Fitting a minibinder to a ketosteroid isomerase family protein

How do you cover a surface where greasy and polar side chains lie side by side? Hydrophobic groups gain from being shielded from water, while charged and polar groups pay for burial unless they find a partner. That is the problem posed by this site, formed mostly by beta strands, on a ketosteroid isomerase family protein from Nonomuraea. The structures and changes in binding described here all come from computation, not measurement.

The target sequence is: MDRDALELIRYFIKNQYFYTLDNNLSDAGRLFRESTVITFNGETLVGKDALPDYLTSLADEFNWSYSAHTVHVDAHPLADGTILALVKGHCMVSGQNQRFAQTFILVKDGDSYYVAHGIYQDISNDE

The starting binder, 64 residues long, is: MIEIYESENGNVILYFEDDETGTRYYLFVLRVDEDTYIAQLIYIDKDGNRHYEFFRFKRKKEEQ

Computed backbone of the complex, before any changes:
């Protein structure tokens, strides 16, 4: 993937996806579709509002934007423009640093993307 | 069809489309630390049925 294309994907992941989850959960459904499936720490969430509703229900408060500078993104385009992305970084969960991994299958929608599938996993305690 | 990408960070993205069944496979392998990898697999059959698997494996060291 060329450098400019990768920077657009990094921008989407940091400034659209995680920023919206941190700051505007009520509007986060626009990142997803009714066919979207996300696994979040083992919980399978289906539909455009499932992940936002799930995050709202948790006692823990997630903040990915706090550690946005720690995010590493690897991305690979398929022939139809679909993007396969791999994210590793840190976030804050109720004031505690957590390492995480997130996969994305991003489908092109006009000038942007929506998340078709993803797997989010806390990787802090792999010892 | 198979597409394989390995990043400079040692992470792997693999896409495989099985022409006989129509199933699509997406495999993501992440290096978490020196000895630990995780793999996340998504596969979707031609009918849209979706399967998700997560694997964690750790390279063992000789203790002798």
């Amino acid at each position: 993937m060329d450098r400019d294309a990768l920077e657009l994907i990094r921008y989407f992941i940091k400034n659209q996806y995680f920023y919206t989850l941190d700051n505007n959960l009520s509007d986060a459904g626009r990142l997803f579709r009714e066919s979207t499936v996300i696994t979040f720490n083992g919980e399978t969430l289906v539909g455009k509002d499932a992940l936002p509703d799930y995050l709202t229900s948790l006692a823990d408060e997630f903040n990915w934007s706090y550690s946005a500078h720690t995010v590493h993104v690897d991305a690979h385009p398929l022939a139809d423009g679909t993007i396969l992305a791999l994210v590793k970084g840190h976030c804050m969960v109720s004031g505690q640093n957590q390492r995480f991994a997130q996969t994305f299958i991003l489908v092109k929608d006009g000038d942007s993307y929506y998340v078709a599938h993803g797997i989010y996993q806390d990787i802090s305690n792999d010892e | 069809m198979i597409e394989i990408y390995e990043s400079e960070n040692g992470n792997v993205i693999l896409y495989f489309e099985d022409d006989e069944t129509g199933t699509r496979y997406y495999l993501f392998v992440l290096r978490v630390d020196e000895d630990t990898y995780i793999a996340q697999l998504i596969y979707i059959d031609k009918d849209g049925n979706r399967h998700y698997e997560f694997f964690r494996f750790k390279r063992k060291k000789e203790e002798q």

The binder meets the target with five strands. Its first two lie over the target's D74, H76 and L78, its third crosses the target's L84 and L86, and its fourth and fifth reach the target's V37, H117, I119 and Q121. Each mutant is made from the best design so far and compared with it.

If Y15W and D33Y are made together, would you predict a stronger or weaker binder? Weaker, in the prediction. The binder's Y15 rests against the target's L78, while its D33 only grazes the target's E127. Both mutations add bulk, but the mutant cannot be placed reliably on the target, so we cannot see which is responsible. Neither is kept.

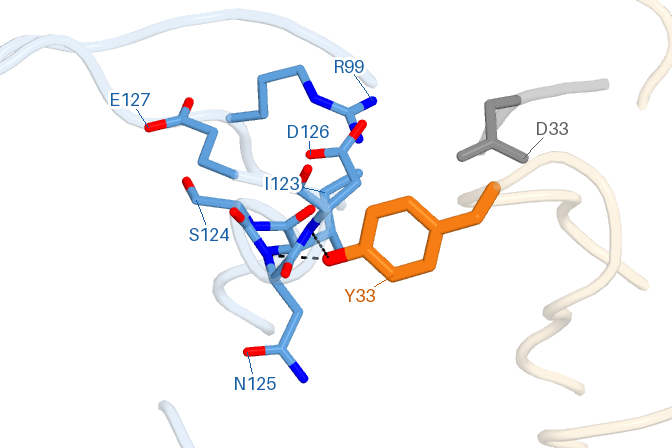
D33Y near the target's R99, D126 and E127, with the old side chain in gray, the new one in orange and target residues in blue. The close-ups each come from a single predicted structure, whose polar contacts are dashed; the text follows the consensus of the predictions, so the two can differ.

What do I13K and L30I together do to the predicted interaction? They loosen it greatly, and both are dropped. The binder's I13, on strand 2, nestles among the target's D74, A75, H76, L84 and L86, and its L30 touches the target's L86 and A101. The mutant's position is uncertain. Burying a lysine's charge beside leucines seems likelier to hurt than exchanging leucine for its isomer, though this pair cannot separate the two.

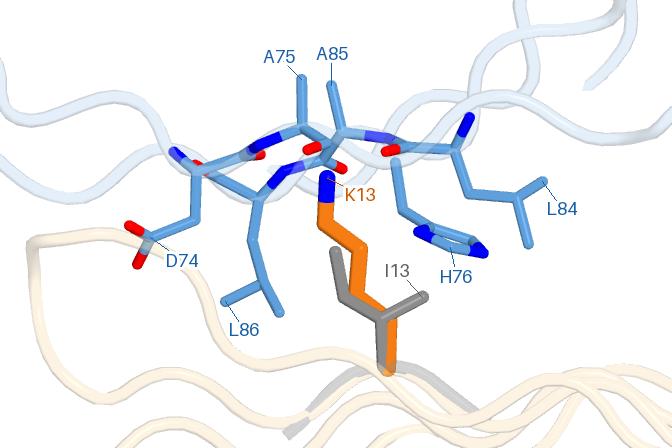
I13K, laid onto the earlier design's pose, with the target's D74, H76, L84 and L86.

What does pairing I13R with F54H do to the modelled strength of the complex? It weakens it sharply. Again a long, charged side chain replaces the binder's I13, and again no dependable arrangement emerges. The target's acidic D74 is close by, but apparently offers no rescue. The binder also loses the phenyl ring that F54 lays against the target's Q121, so the blame cannot be assigned cleanly. Both mutations are discarded.

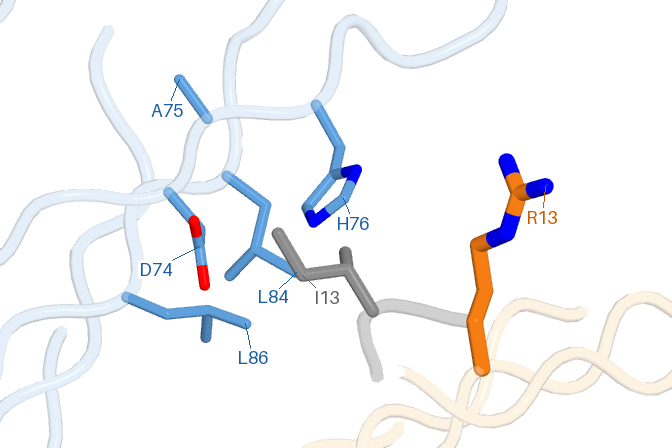
I13R beside the target's D74, A75, H76, L84 and L86.

Is the Y15L mutant expected to bind less well than the best design so far? Yes, weaker binding is predicted. Leucine on the binder's strand 2 still reaches the target's L78, although elsewhere the binder's I44 loses touch with the target's H117. Hydrophobic character alone seems insufficient here, and tyrosine's flat ring may simply fit L78 better. Tyrosine stays.

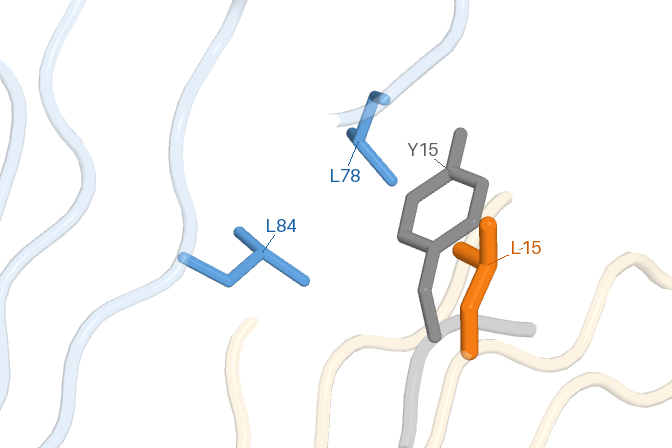
Y15L next to the target's L78 and L84.

Would I13Y leave the binder holding the target any differently? Yes, it is predicted to bind far more weakly, with no trustworthy placement. This time the mutation stands alone and adds no charge. Taken with the lysine and arginine mutants, it suggests that the space between the target's H76, L84 and L86 suits a compact hydrophobic side chain and has little room for anything longer. Isoleucine is retained.

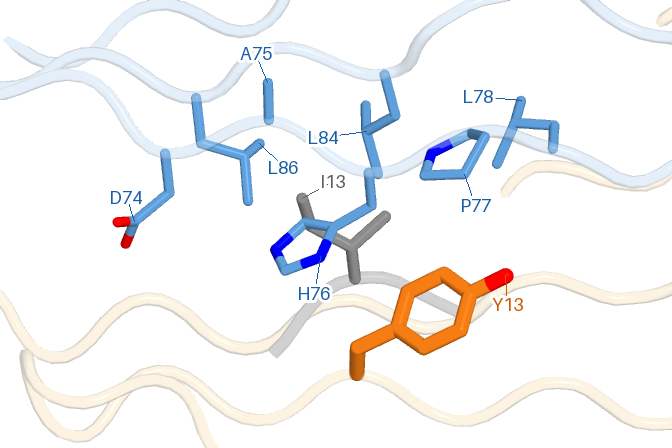
I13Y among the target's D74, H76, L78, L84 and L86.

With K58N, would you expect a stronger or weaker binder? Neither; predicted binding is comparable. This position on the binder's strand 5 makes no lasting contact with the target as lysine or as asparagine, which is probably why removing the charge matters so little. The mutation is not adopted.

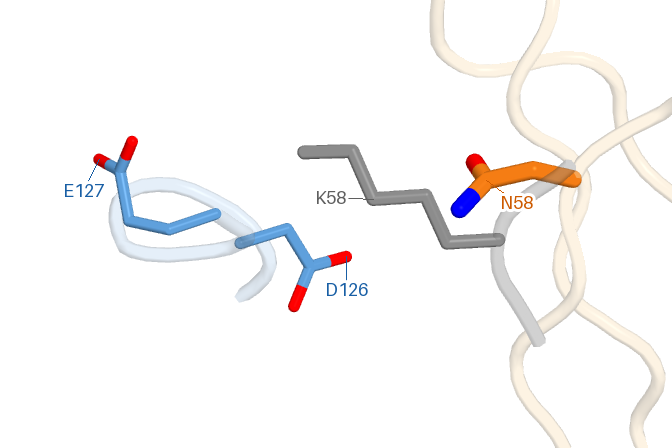
K58N with the target's D126 and E127.

What does F54S do to the interaction? It tightens it in the prediction. On the binder's strand 5, phenylalanine merely leans against the target's Q121, whereas serine forms a hydrogen bond with it. The binder's Q40 also gains hydrogen bonds to the target's T103 and Q121, and the binder's I38 meets the target's I123. A small polar group plausibly suits the glutamine's amide better and lets neighboring residues settle. This mutant becomes the best design so far.

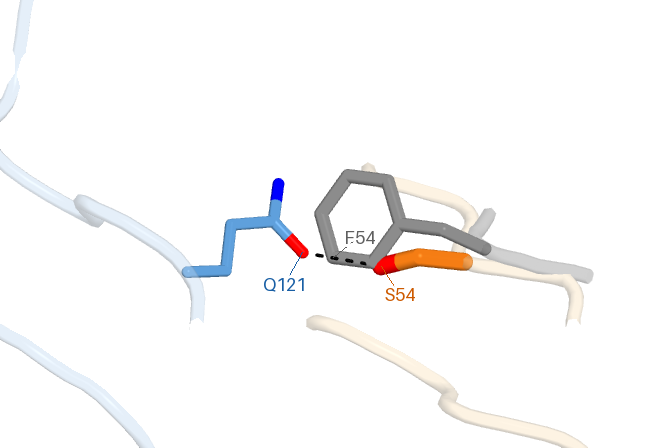
F54S beside the target's Q121.

How does Y5L affect the computed strength of the complex? It weakens it. The binder's Y5, on strand 1, lies across the target's D74 and H76, while leucine touches A75 and H76 instead. Other contacts appear nearby, but farther off the binder's Q40 loses its hydrogen bonds to the target's T103 and Q121, and its Y52 leaves the target's T39. Perhaps the ring helps set how the whole sheet sits. Y5 remains.

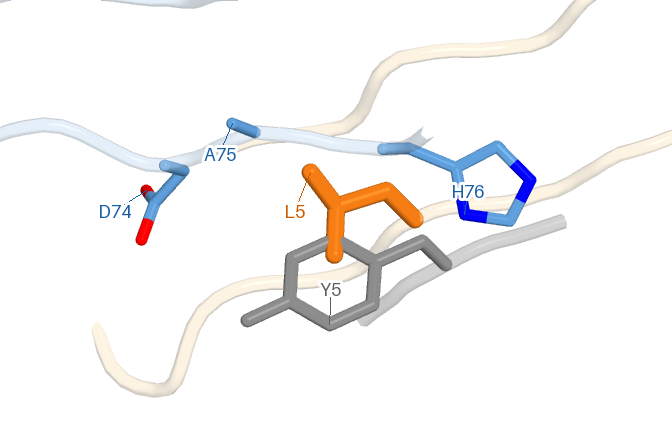
Y5L over the target's D74, A75 and H76.

Should we expect poorer binding from S54E? Yes, the predicted interaction is weaker. Glutamate gives up the serine's hydrogen bond and only brushes the target's I119 and Q121. The binder's Q40 loses its bond to that glutamine too, and its Y52 parts from the target's V37 and H117. A negative charge may be unwelcome on a strand that runs toward the target's acidic D126 and E127. Serine is kept.

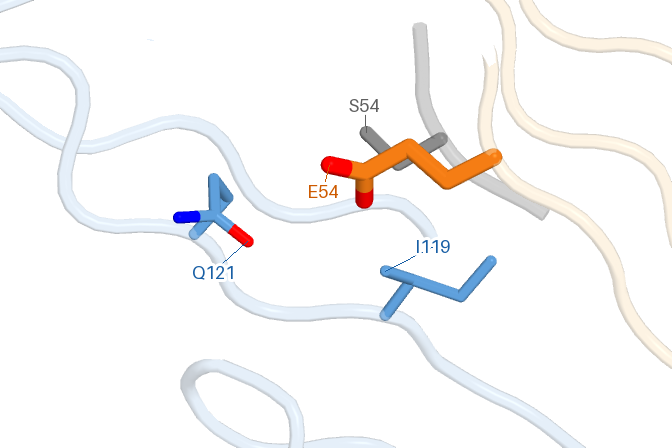
S54E near the target's I119 and Q121.

Would V12I with E53Q change how the binder holds the target? No, it is expected to bind essentially as before. The binder's position 12 only skims the target's L86, and its position 53 the target's I119, with either set of side chains. Strand residues alternate between the faces of a sheet, so these neighbors of I13 and S54 probably point away. Neither mutation is carried forward.

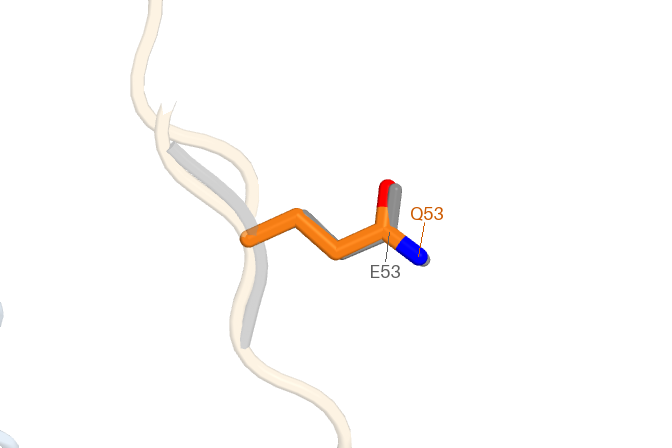
E53Q, with no target residue close enough to be drawn.

If S54K is made, would you predict a stronger or weaker binder? Stronger, according to the prediction. Lysine itself makes only slight contact with the target's Q121. Elsewhere, the binder's V32 and I38 reach the target's D126, and its R50 forms a hydrogen bond to the target's T39, while its I13 and Q40 lose the target's L86 and T103, respectively. These trades do not clearly explain the gain. Attraction toward the target's acidic D126 and E127 would fit the opposite result with glutamate, but no salt bridge from the lysine appears. K54 joins the best design so far.

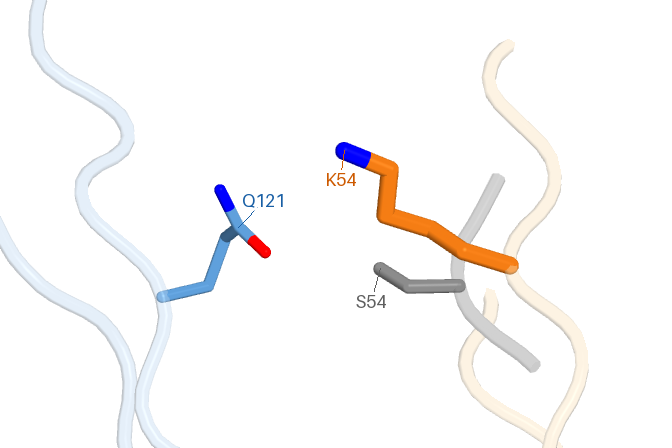
S54K beside the target's Q121.

What does T36N do to the modelled interaction? Nothing notable; it holds. The binder's T36, on strand 4, is just within reach of the target's D126, and asparagine has no consistent contact at all. There seems to be little to lose at this edge, and the design keeps threonine.

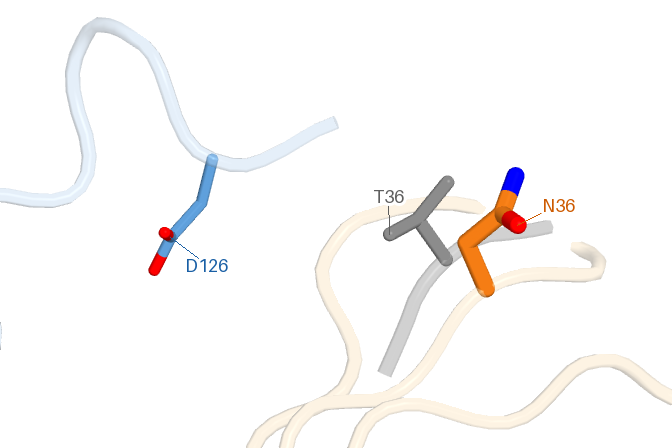
T36N near the target's D126.

What does L30I alone do to the strength of the complex? Little is predicted to change. On the binder's strand 3, isoleucine keeps leucine's contacts with the target's L86 and K88 and adds A101, while the binder's I13 slips off the target's A75. Either hydrophobic shape seems to serve, which points to I13K as the trouble in the earlier pair, although the binder has since changed at position 54. Leucine stays.

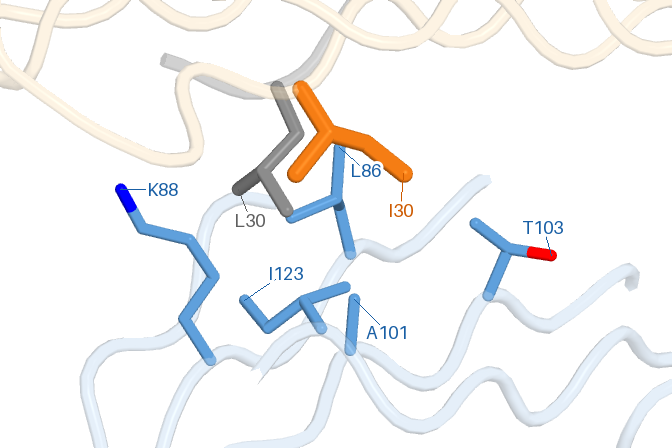
L30I with the target's L86, K88, A101 and T103.

Is the Y52F mutant expected to bind less well? No, comparable binding is predicted. The binder's Y52, on strand 5, lies against the target's T39 and I119. Without its hydroxyl, the ring also contacts the target's V37, I38 and H117. The binder's Q40 regains the target's T103, but its R50 loses the hydrogen bond to the target's T39. The hydroxyl appears dispensable, yet broader contact brings no clear gain, so the mutation is set aside.

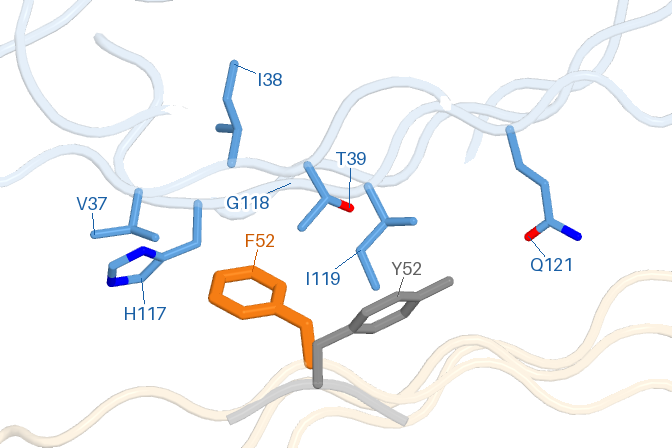
Y52F against the target's V37, I38, T39, H117 and I119.

Would N11G together with I38M make any difference to binding? Yes, the predicted interaction is much weaker, and the binder's location becomes uncertain. The binder's N11 forms a hydrogen bond with the target's D74 and touches its L86. Glycine has no side chain to do either, and may make strand 2 floppier. However, methionine also replaces the binder's I38, which lies against the target's I123 and D126, so either mutation could be responsible. Both are rejected.

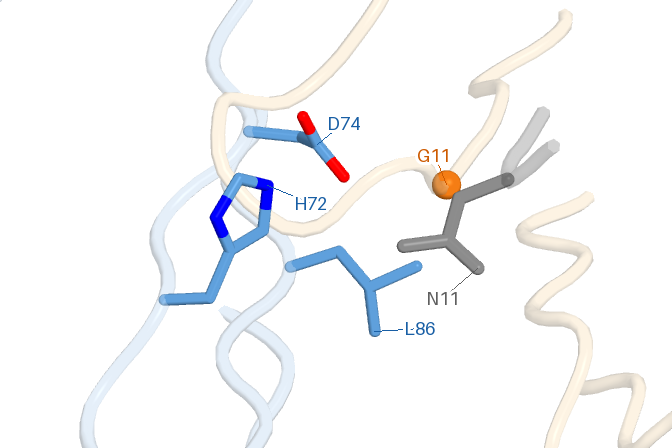
N11G, laid onto the earlier design's pose, with the target's H72, D74 and L86.

Is Y15D expected to give a stronger or weaker binder? A far weaker one is predicted, with no reliable bound arrangement. Aspartate puts a short, charged group where the binder's tyrosine covers the target's L78, and a leucine offers nothing to repay the cost of taking that charge out of water. With the leucine mutant and the paired tryptophan mutant also faring worse, this spot seems to prefer a ring of about tyrosine's size. Y15 is retained.

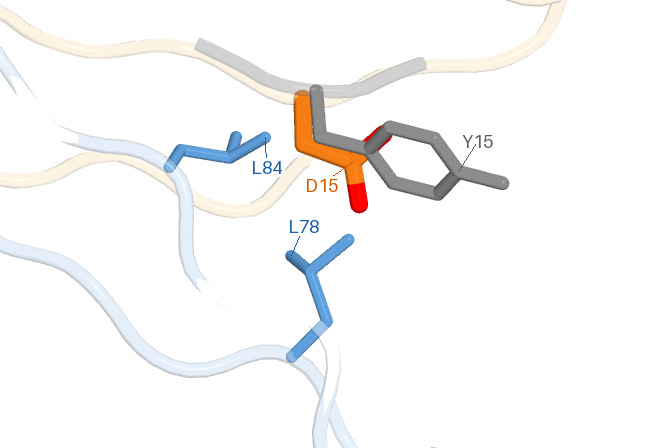
Y15D next to the target's L78 and L84.

What do R50P and Y52F together do to the interaction? They are predicted to tighten it, and both enter the best design so far. On the binder's strand 5, proline keeps arginine's contacts with the target's V37 and H117 but gives up its hydrogen bonds to T39 and the backbone of G118. The binder's F52 spreads over the target's V37, I38, T39 and I119. Elsewhere, the binder's D33 gains a salt bridge to the target's R99, and its I13 and Q40 recover the target's L86 and T103, respectively.

Because Y52F alone changes little, the gain appears to need proline, either by itself or in cooperation with phenylalanine. A rigid, nonpolar residue may cover this patch at less cost than a flexible, charged one.

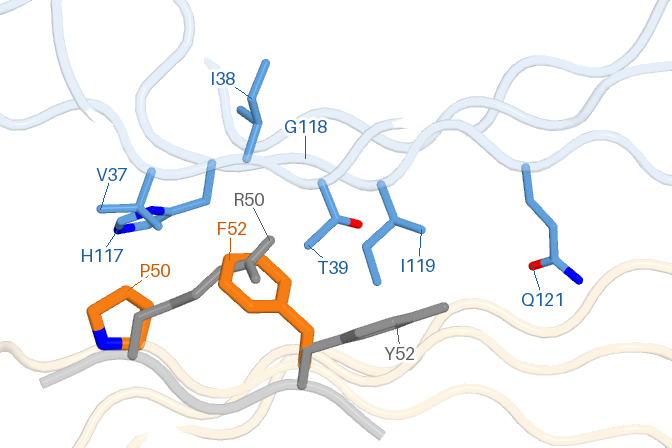
R50P and Y52F with the target's V37, I38, T39, H117 and I119.

What does R56K do to the computed strength of the complex? Nothing notable. The binder's R56, on strand 5, touches the target's D126 and E127, while lysine touches only D126 but preserves the positive charge beside these acids. The salt bridge between the binder's D33 and the target's R99 disappears, so it is probably not essential. Arginine stays.

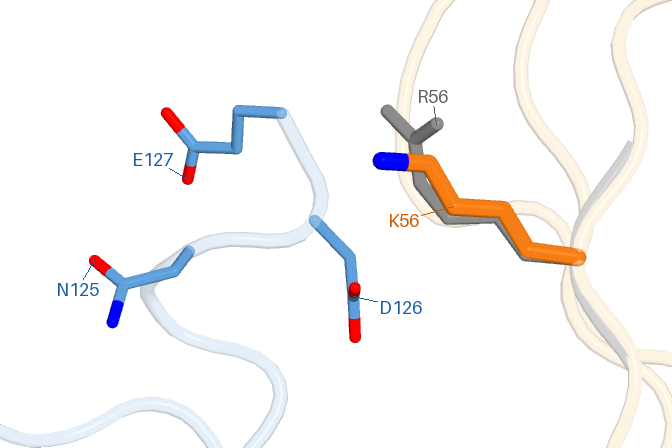
R56K near the target's N125, D126 and E127.

The best design overall carries R50P, Y52F and F54K, the last reached by way of serine. It is predicted to bind far better than the starting design, and its interface is modelled with confidence.

Its sequence is: MIEIYESENGNVILYFEDDETGTRYYLFVLRVDEDTYIAQLIYIDKDGNPHFEKFRFKRKKEEQ

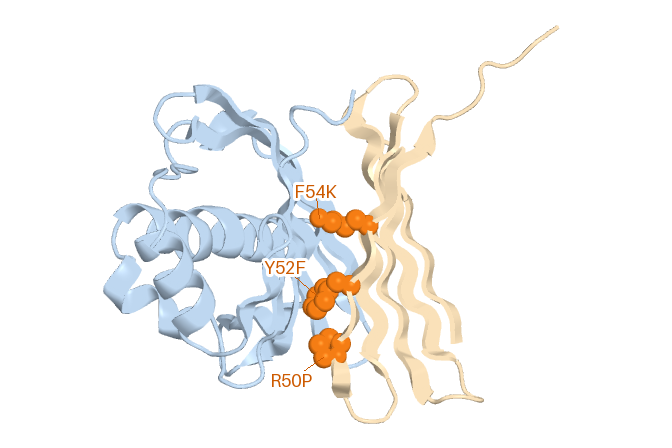
The whole final complex, with the target in pale blue, the binder in pale orange and the side chains that differ from the start as orange spheres.

So what does this target want? The predictions favor a compact hydrophobic residue at binder position 13, isoleucine being the best tried, against the target's H76, L84 and L86. They favor tyrosine at binder positions 5 and 15, over the target's H76 and L78, and accept leucine or isoleucine at 30. The binder's Y26, F28 and I42 cover more of the hydrophobic surface, and its S7 and Q40 supply hydrogen bonds, though none of these is tested by mutation. The binder's N11, bonded to the target's D74, and its I38 are worth keeping, with the caveat that they are only changed together.

On the binder's fifth strand, the predictions favor proline at 50 with phenylalanine at 52, over the target's V37 and I119. At binder position 54 they prefer lysine, then serine, to phenylalanine, and at 56 either arginine or lysine serves. They argue against charge or extra bulk at 13, leucine in place of the rings at 5 and 15, and acidic side chains at 15 or 54. Conservative changes at the binder's peripheral positions 12, 36, 53 and 58 are expected to make little difference.